# Nanobody design against stage 0 sporulation protein A

Target sequence: MRARTRDFLRSLNIGPWLIGFNMLGDAIDAAEGQHSGGLIGCYDYLSGKYGRDRKRLDDDIRRAVGIAWREQCHVMEKVMGRPLNRPPSPKDFIYAAAEYLNQIEEEEMMN

Starting nanobody, numbered sequentially along its chain: DVQLVESGGGLVQAGGSLGLSCAASGTIFRVIGMGWYRQAPGKQREMVATSLSVGLTDYADSAKGRFTISRDNAKNTVYLQMNSLKPEDTAVYYCNYKTYDPSDTDYNYWGQGTQVTVSS

Co-folded model of the target and the binder:
């Protein structure tokens, strides 16, 4: 995963102690610049890379997202751009995170 | 080794403004976040403002609308602009850097503090 994506996940208290950490970071990197239909292809790529079926991948990522929502809800709401009364789905989080990181990169380039 | 040096504290009348800065020196691998905390006599240290490395900022309710955190990543410096100061803002202000190393070990660095005193 990219260093910026690692910093982003660490800011949400998502780190290497979570099984889904590396898979989630790679999913965010793969989603950057992709269209909304790319998560299935992203999960196929990750399934091959990690030797883990798509259900296990989704469960591991969902667990990491759930912990971040519980522990860093305020930060996660800023990323998602809306209030969160429950954890966001892995799909919604991955695309929101990728979009957020793209926006930060554009702002840094303009400065 | 990392050292943090705060500056900009002092005495100001209520309604006034102060700008704090905190420069980090030494080798930093990656920064998770930077922040300002304060401790008044007889109270616990409390968060005032934080800036995560990914650009997200947060403020204590008592600081919202009056204080602005900013940073200069090229200089490893974090700032706190404090406006509309109140006597209740009197405290020692500490900067904090949260970092991690290549082994994913977390570190918290704290400055020595700078006194801010707001007279009525």
């Amino acid at each position: 995963m990219r260093a910026r994506t690692r910093d982003f996940l660490r800011s949400l208290n998502i780190g290497p102690w979570l099984i889904g950490f590396n898979m989630l970071g790679d999913a965010i990197d793969a989603a950057e610049g992709q269209h909304s239909g790319g998560l299935i292809g992203c999960y196929d790529y990750l399934s091959g890379k990690y030797g883990r079926d798509r259900k296990r991948l989704d469960d591991d990522i969902r667990r990491a997202v759930g912990i971040a929502w519980r522990e860093q809800c305020h930060v996660m709401e800023k990323v998602m751009g809306r209030p969160l009364n429950r954890p966001p789905s892995p799909k919604d989080f991955i695309y929101a995170a990728a979009e957020y990181l793209n926006q930060i990169e554009e702002e840094e380039m303009m400065n | 080794d990392v050292q943090l040096v705060e500056s900009g504290g002092g005495l100001v009348q209520a309604g006034g403004s102060l700008g704090l800065s905190c420069a980090a020196s030494g080798t930093i691998f990656r920064v998770i976040g930077m922040g300002w905390y304060r401790q008044a006599p007889g109270k616990q240290r409390e968060m005032v403002a934080t800036s995560l490395s990914v650009g997200l900022t947060d403020y204590a309710d008592s600081a919202k609308g009056r204080f602005t955190i900013s940073r200069d990543n090229a200089k490893n410096t974090v700032y706190l602009q404090m406006n509309s100061l109140k006597p209740e803002d009197t405290a020692v202000y500490y900067c904090n850097y949260k970092t991690y190393d290549p082994s994913d070990t977390d570190y918290n660095y704290w400055g020595q503090g700078t006194q801010v005193t707001v007279s009525s």

All structures and binding effects described here are computed, not measured.

## CDR1 and CDR2 near target Asp7 and Tyr100

Engineered into the starting nanobody, the first parent sequence, I32R and S53R greatly loosen predicted binding. In the parent, binder Ile32 rests against target Arg10 and Ser11, while binder Ser53 only grazes target Asp7 and Ser11. The variant has no reliable pose. Long, positive side chains may fit poorly near target Arg10, but neither replacement is isolated.

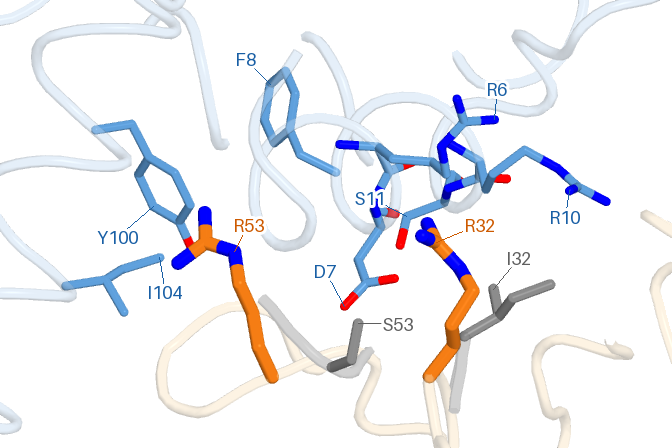
I32R and S53R overlaid on the parent pose near target Asp7, Arg10 and Ser11, with old side chains gray, new ones orange and target residues blue. In every panel, a dashed line is a polar contact in that particular model; the discussion ignores those that don't recur across predictions.

G55L leaves the binder's predicted hold looser than that of the parent sequence. Binder Gly55 just brushes target Tyr100, and the leucine variant cannot be placed with confidence. The loop may need glycine's small size or backbone freedom.

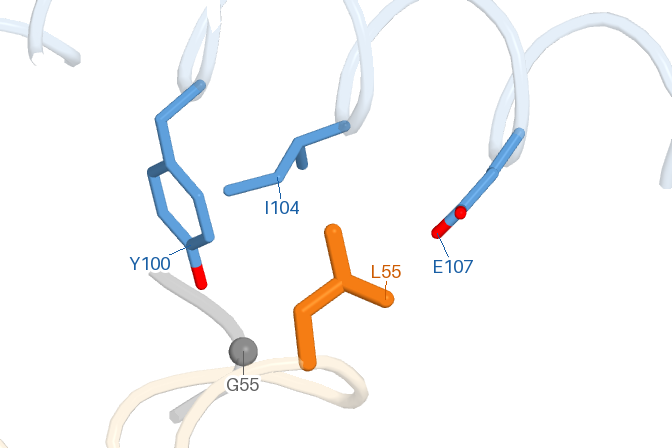
G55L overlaid on the parent pose near target Tyr100, Ile104 and Glu107.

Together, R30N, I32V and V54T are expected to weaken binding severely, and no dependable pose emerges. Asparagine cannot keep the salt bridge from binder Arg30 to target Asp7, and valine shortens binder Ile32. Threonine adds a hydroxyl where binder Val54 meets target Asp7, Phe8 and Tyr100. Any of these could contribute.

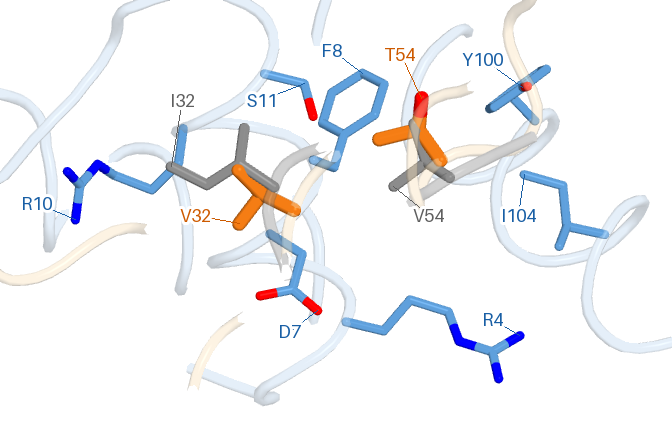
V54T and I32V overlaid on the parent pose near target Asp7, Phe8, Arg10 and Tyr100.

## CDR3 and CDR2 near target Arg10 and His74

It seems that K98R, placed in the parent sequence, is inconsequential for predicted binding. Binder Lys98 has no steady target contact, whereas arginine hydrogen-bonds to target Asn13 and the backbone of target Arg10. These new bonds bring no clear benefit, so the step is not carried forward.

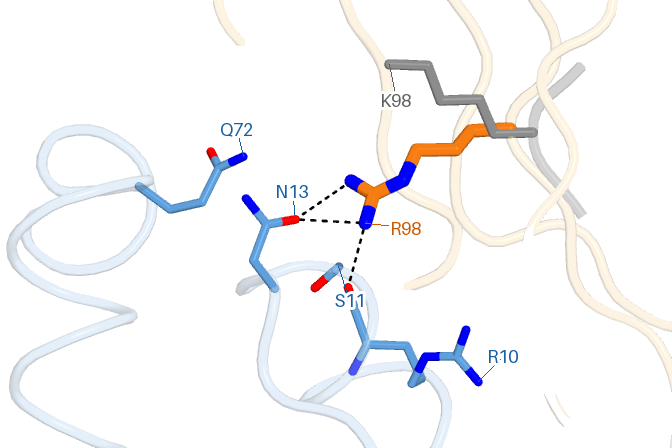
K98R with target Arg10, Ser11, Asn13 and Gln72.

S53N and D58T make the nanobody bind worse in the prediction. Binder Asp58 lies against target His74 and hydrogen-bonds to it, while binder Ser53 makes only glancing contact. Threonine may be unable to keep that bond, or asparagine may crowd position 53. The variant's pose is too uncertain to tell.

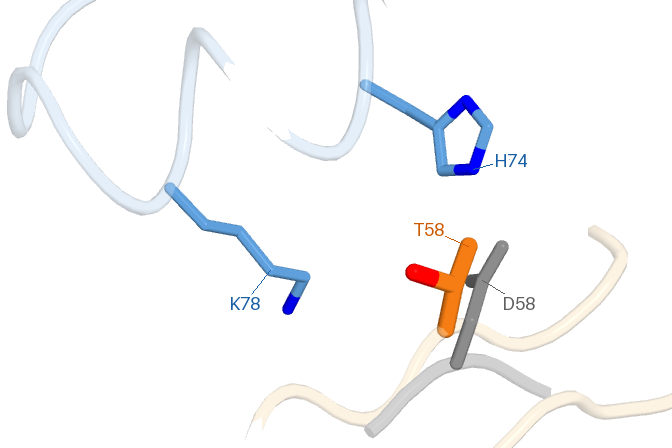
D58T with target His74 and Lys78.

L52E makes modelled binding weaker. Binder Leu52 sits against target Ser11 and Val75, and the glutamate variant has no trustworthy pose. A charge beside the nonpolar valine probably gives up water without finding a good partner.

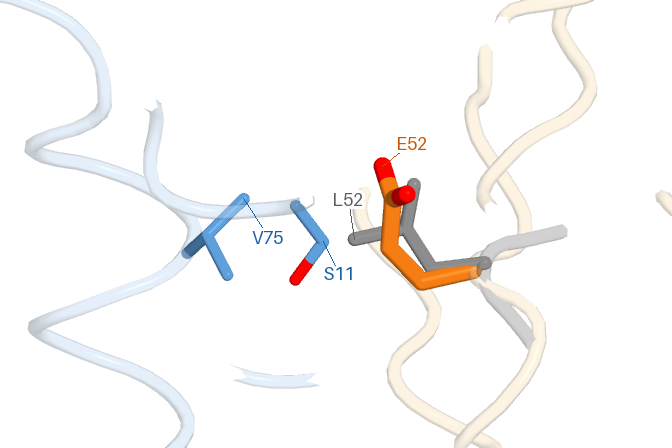
L52E with target Ser11 and Val75.

Built into the parent sequence, V31G and Y100L sharply loosen predicted binding and leave the pose unresolved. Binder Tyr100 lies along target Arg6 and Arg10 and hydrogen-bonds to target Asp7, and leucine offers neither its ring nor its hydroxyl. Binder Val31 has no steady target contact, but glycine there could make CDR1 too flexible.

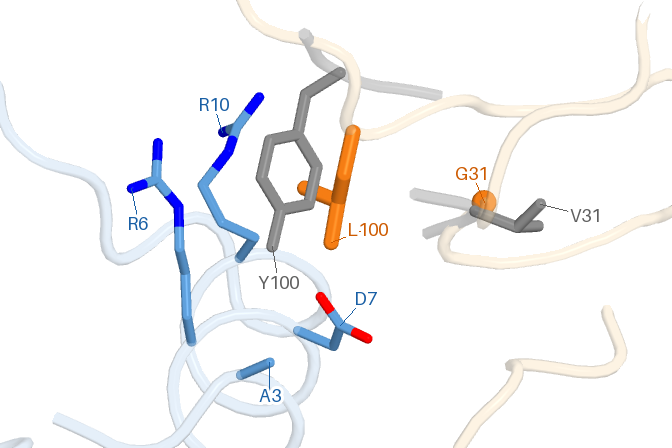
Y100L and V31G with target Ala3, Arg6, Asp7 and Arg10.

## The loops around target Phe8 and Ser11

V54I, K98R and D106E leave the predicted hold tighter than the parent's. Binder Ile54 keeps valine's contacts with target Phe8 and Tyr100, including the backbone hydrogen bond to the latter, and trades target Asp7 for Ser11. Binder Arg98 again bonds to target Asn13 and the Arg10 backbone. Binder Glu106 keeps aspartate's salt bridge to target Arg10 and now also lies against it.

Because K98R alone changes little, the gain may come from the longer side chains at 54 and 106, or from the combination. All three replacements enter the parent sequence.

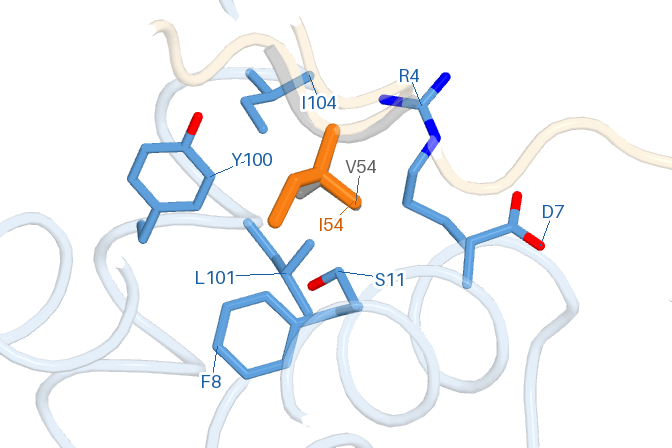
V54I with target Phe8, Ser11, Tyr100 and Ile104.

L52Y is expected to improve binding. In the current parent, binder Leu52 contacts only target Val75. Tyrosine keeps that contact, reaches target Ser11 and hydrogen-bonds to target Gln72. An uncharged ring with a polar tip appears to suit this partly nonpolar patch, which would also fit the result with glutamate. Tyr52 is carried forward.

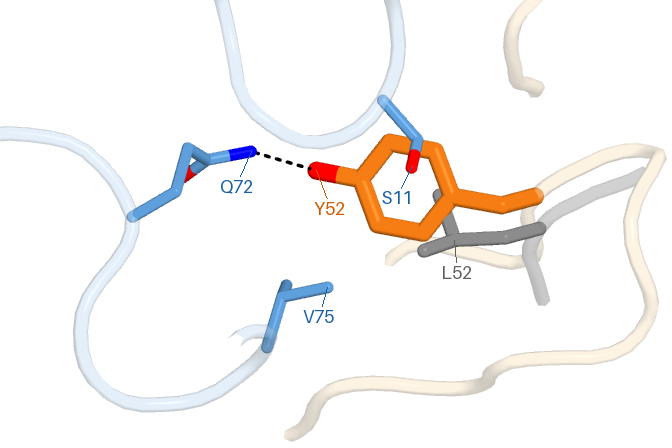
L52Y with target Ser11, Gln72 and Val75.

It seems that R30Y, I32N and Y100W together are highly unfavorable to predicted binding. Binder Tyr30 loses arginine's salt bridge to target Asp7 and only skims target Ala3. Binder Asn32 stays against target Arg10, leaves Ser11 and bonds to the Asp7 backbone. Binder Trp100 keeps tyrosine's contacts and spreads onto target Ala3 and Asp7.

Elsewhere, binder Ser53 gains a hydrogen bond to target Asp7, while binder Tyr52 and Asp58 no longer lie against target Val75 and His74, respectively. The new contacts apparently cannot offset the losses, though no single replacement can be blamed.

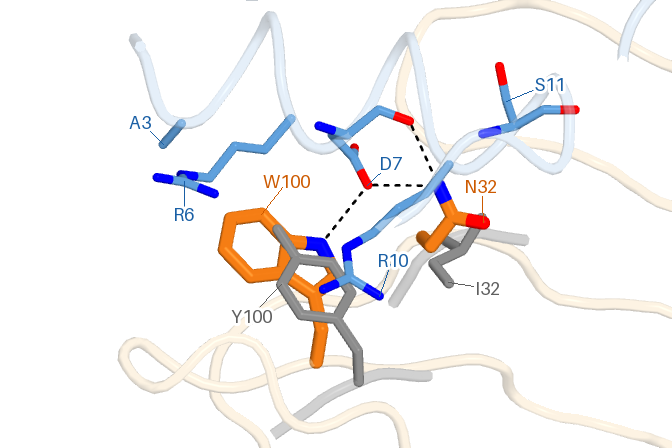
Y100W and I32N with target Ala3, Arg6, Asp7, Arg10 and Ser11.

## Charged contacts along target Asp7 and Arg10

R30K makes the nanobody a worse binder in the model. Lysine preserves the salt bridge to target Asp7 but loses the close fit of binder Arg30 against it, while binder Leu56 gains contact with target Val79. This suggests that arginine's broad, flat end matters as well as its charge.

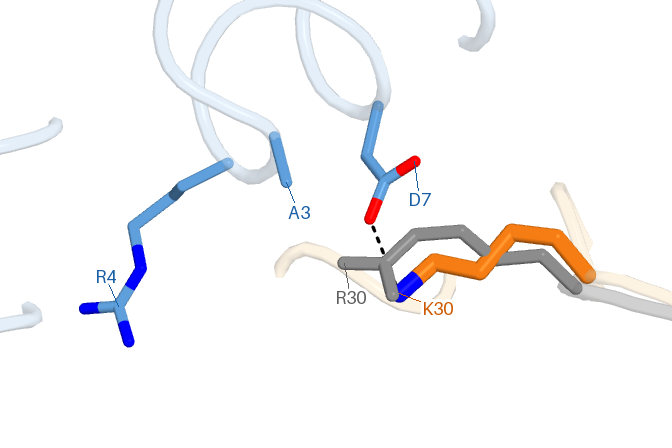
R30K with target Ala3, Arg4 and Asp7.

Y52R and D104G make predicted binding much weaker, with no convincing pose. Arginine puts a charge where binder Tyr52 meets target Ser11, Gln72 and Val75. Glycine removes the side chain of binder Asp104, which forms salt bridges with target Arg6 and Arg10 and touches target Pro16. Either change could be costly.

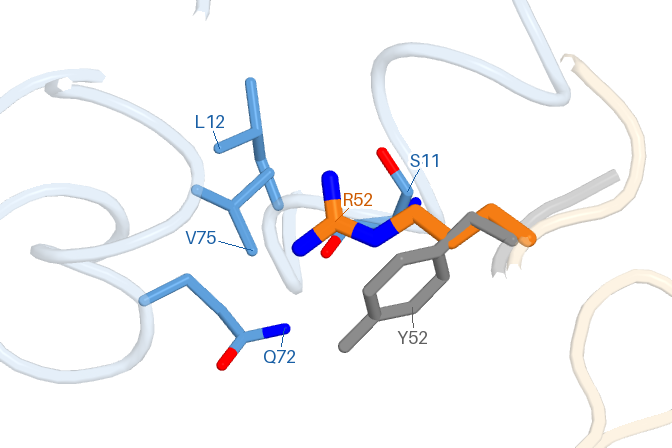
Y52R overlaid on the parent pose near target Ser11, Gln72 and Val75.

Engineered into the parent sequence, R98D loosens computed binding. Aspartate has no steady target contact, so the bonds from binder Arg98 to target Asn13 and the Arg10 backbone disappear. Lysine also lacks them yet fares about as well as arginine, so contacts alone do not explain this step. Adding negative charge to an already acidic CDR3 may be the cost.

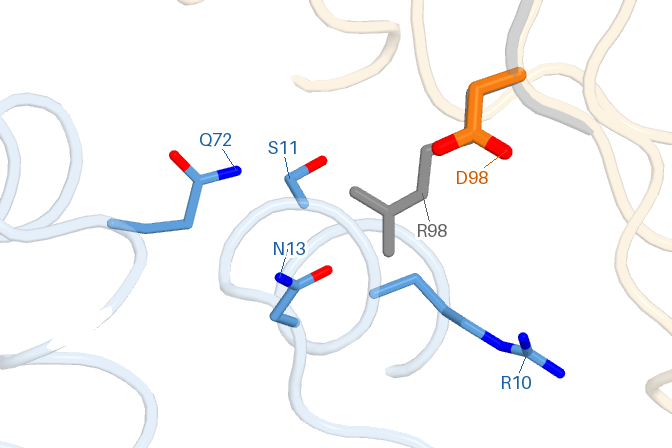
R98D with target Arg10, Ser11, Asn13 and Gln72.

## The loops between target Lys78 and Arg10

T57W and S103G leave the modelled hold tighter than the parent's. Binder Thr57 makes a backbone hydrogen bond to target Lys78, whereas tryptophan lies against that lysine, whose long carbon chain can suit an aromatic ring. Binder position 103 has no steady target contact before or after.

Binder Leu56 also gains target Phe8, Val75 and Val79, while binder Tyr52 slips off Val75. Better burial of the leucine may explain the gain, although an effect of glycine on CDR3 cannot be excluded. Both replacements join the parent sequence.

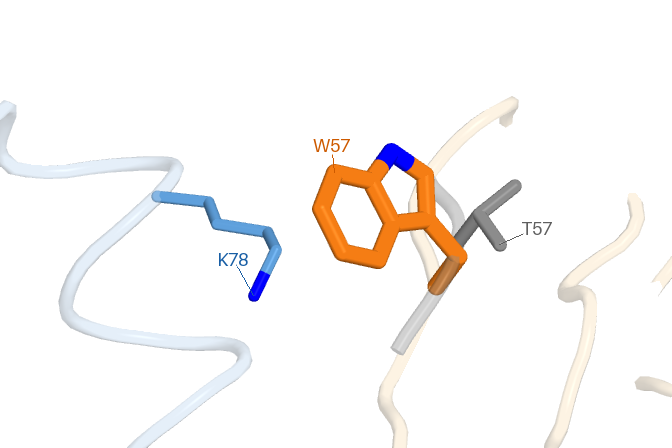
T57W with target Lys78.

I32Q is expected to weaken binding greatly. Glutamine still touches target Arg10, as binder Ile32 does. However, binder Arg98 loses its bonds to target Asn13 and the Arg10 backbone, and binder Glu106 no longer lies against Arg10. Isoleucine's branched, nonpolar bulk may organize the neighboring contacts, which would fit the poor predictions for variants carrying arginine, valine or asparagine here.

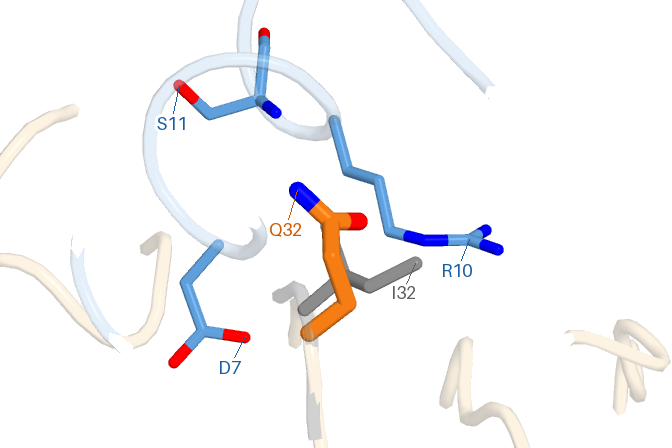
I32Q with target Asp7, Arg10 and Ser11.

It seems that S53R and L56F are strongly unfavorable to predicted binding, and the pose becomes uncertain. Binder Leu56 nestles among target Phe8, Val75, Val79 and Tyr100, where a rigid ring may not fit. Binder Ser53 only grazes target Asp7, but may have little room to grow. Every variant enlarging it fares worse, though always alongside another replacement.

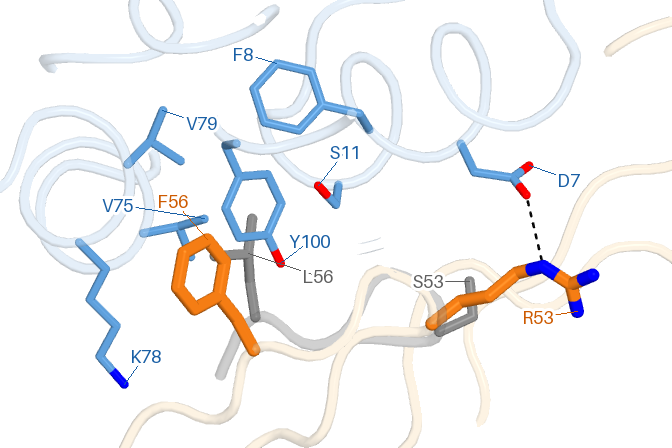
L56F and S53R overlaid on the parent pose near target Phe8, Val75, Val79 and Tyr100.

## The interface as a whole

The best design carries L52Y, V54I, T57W, K98R, S103G and D106E. It is predicted to bind far better than the starting nanobody, with a confidently modelled interface.

Final sequence: DVQLVESGGGLVQAGGSLGLSCAASGTIFRVIGMGWYRQAPGKQREMVATSYSIGLWDYADSAKGRFTISRDNAKNTVYLQMNSLKPEDTAVYYCNYRTYDPGDTEYNYWGQGTQVTVSS

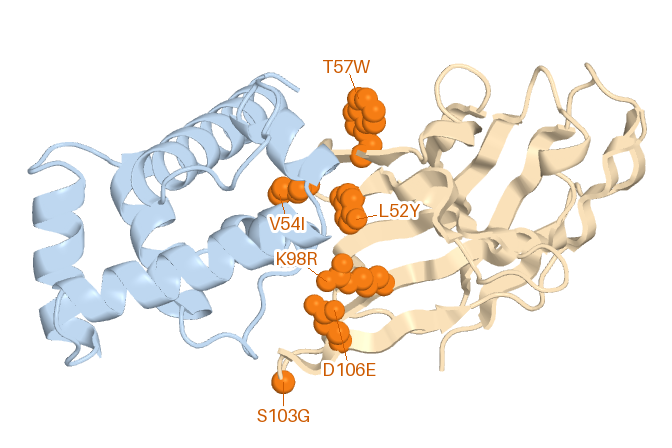
The final complex, with the target pale blue, the binder pale orange and side chains that differ from the start as orange spheres.

The predictions favor aliphatic side chains at binder positions 54 and 56, covering the nonpolar patch formed by target Phe8, Val75, Val79, Tyr100, Leu101 and Ile104, with glycine between them. Around this patch, binder Tyr52 bonds to target Gln72, binder Trp57 rests on target Lys78, and binder Asp58 bonds to target His74.

On the charged side, they favor binder Arg30 against target Asp7, and binder Ile32 and Tyr100 against target Arg10. Acidic side chains at binder 104 and 106 pair with that arginine, and Asp104 also pairs with target Arg6. Binder position 98 appears to accept either lysine or arginine.

Replacements made singly argue against glutamine at binder position 32, lysine at 30, leucine at 55 and negative charge at 52 or 98. Combined replacements suggest, less firmly, avoiding bulk at 53, a ring at 56, and the loss of binder Asp58, Tyr100 or Asp104.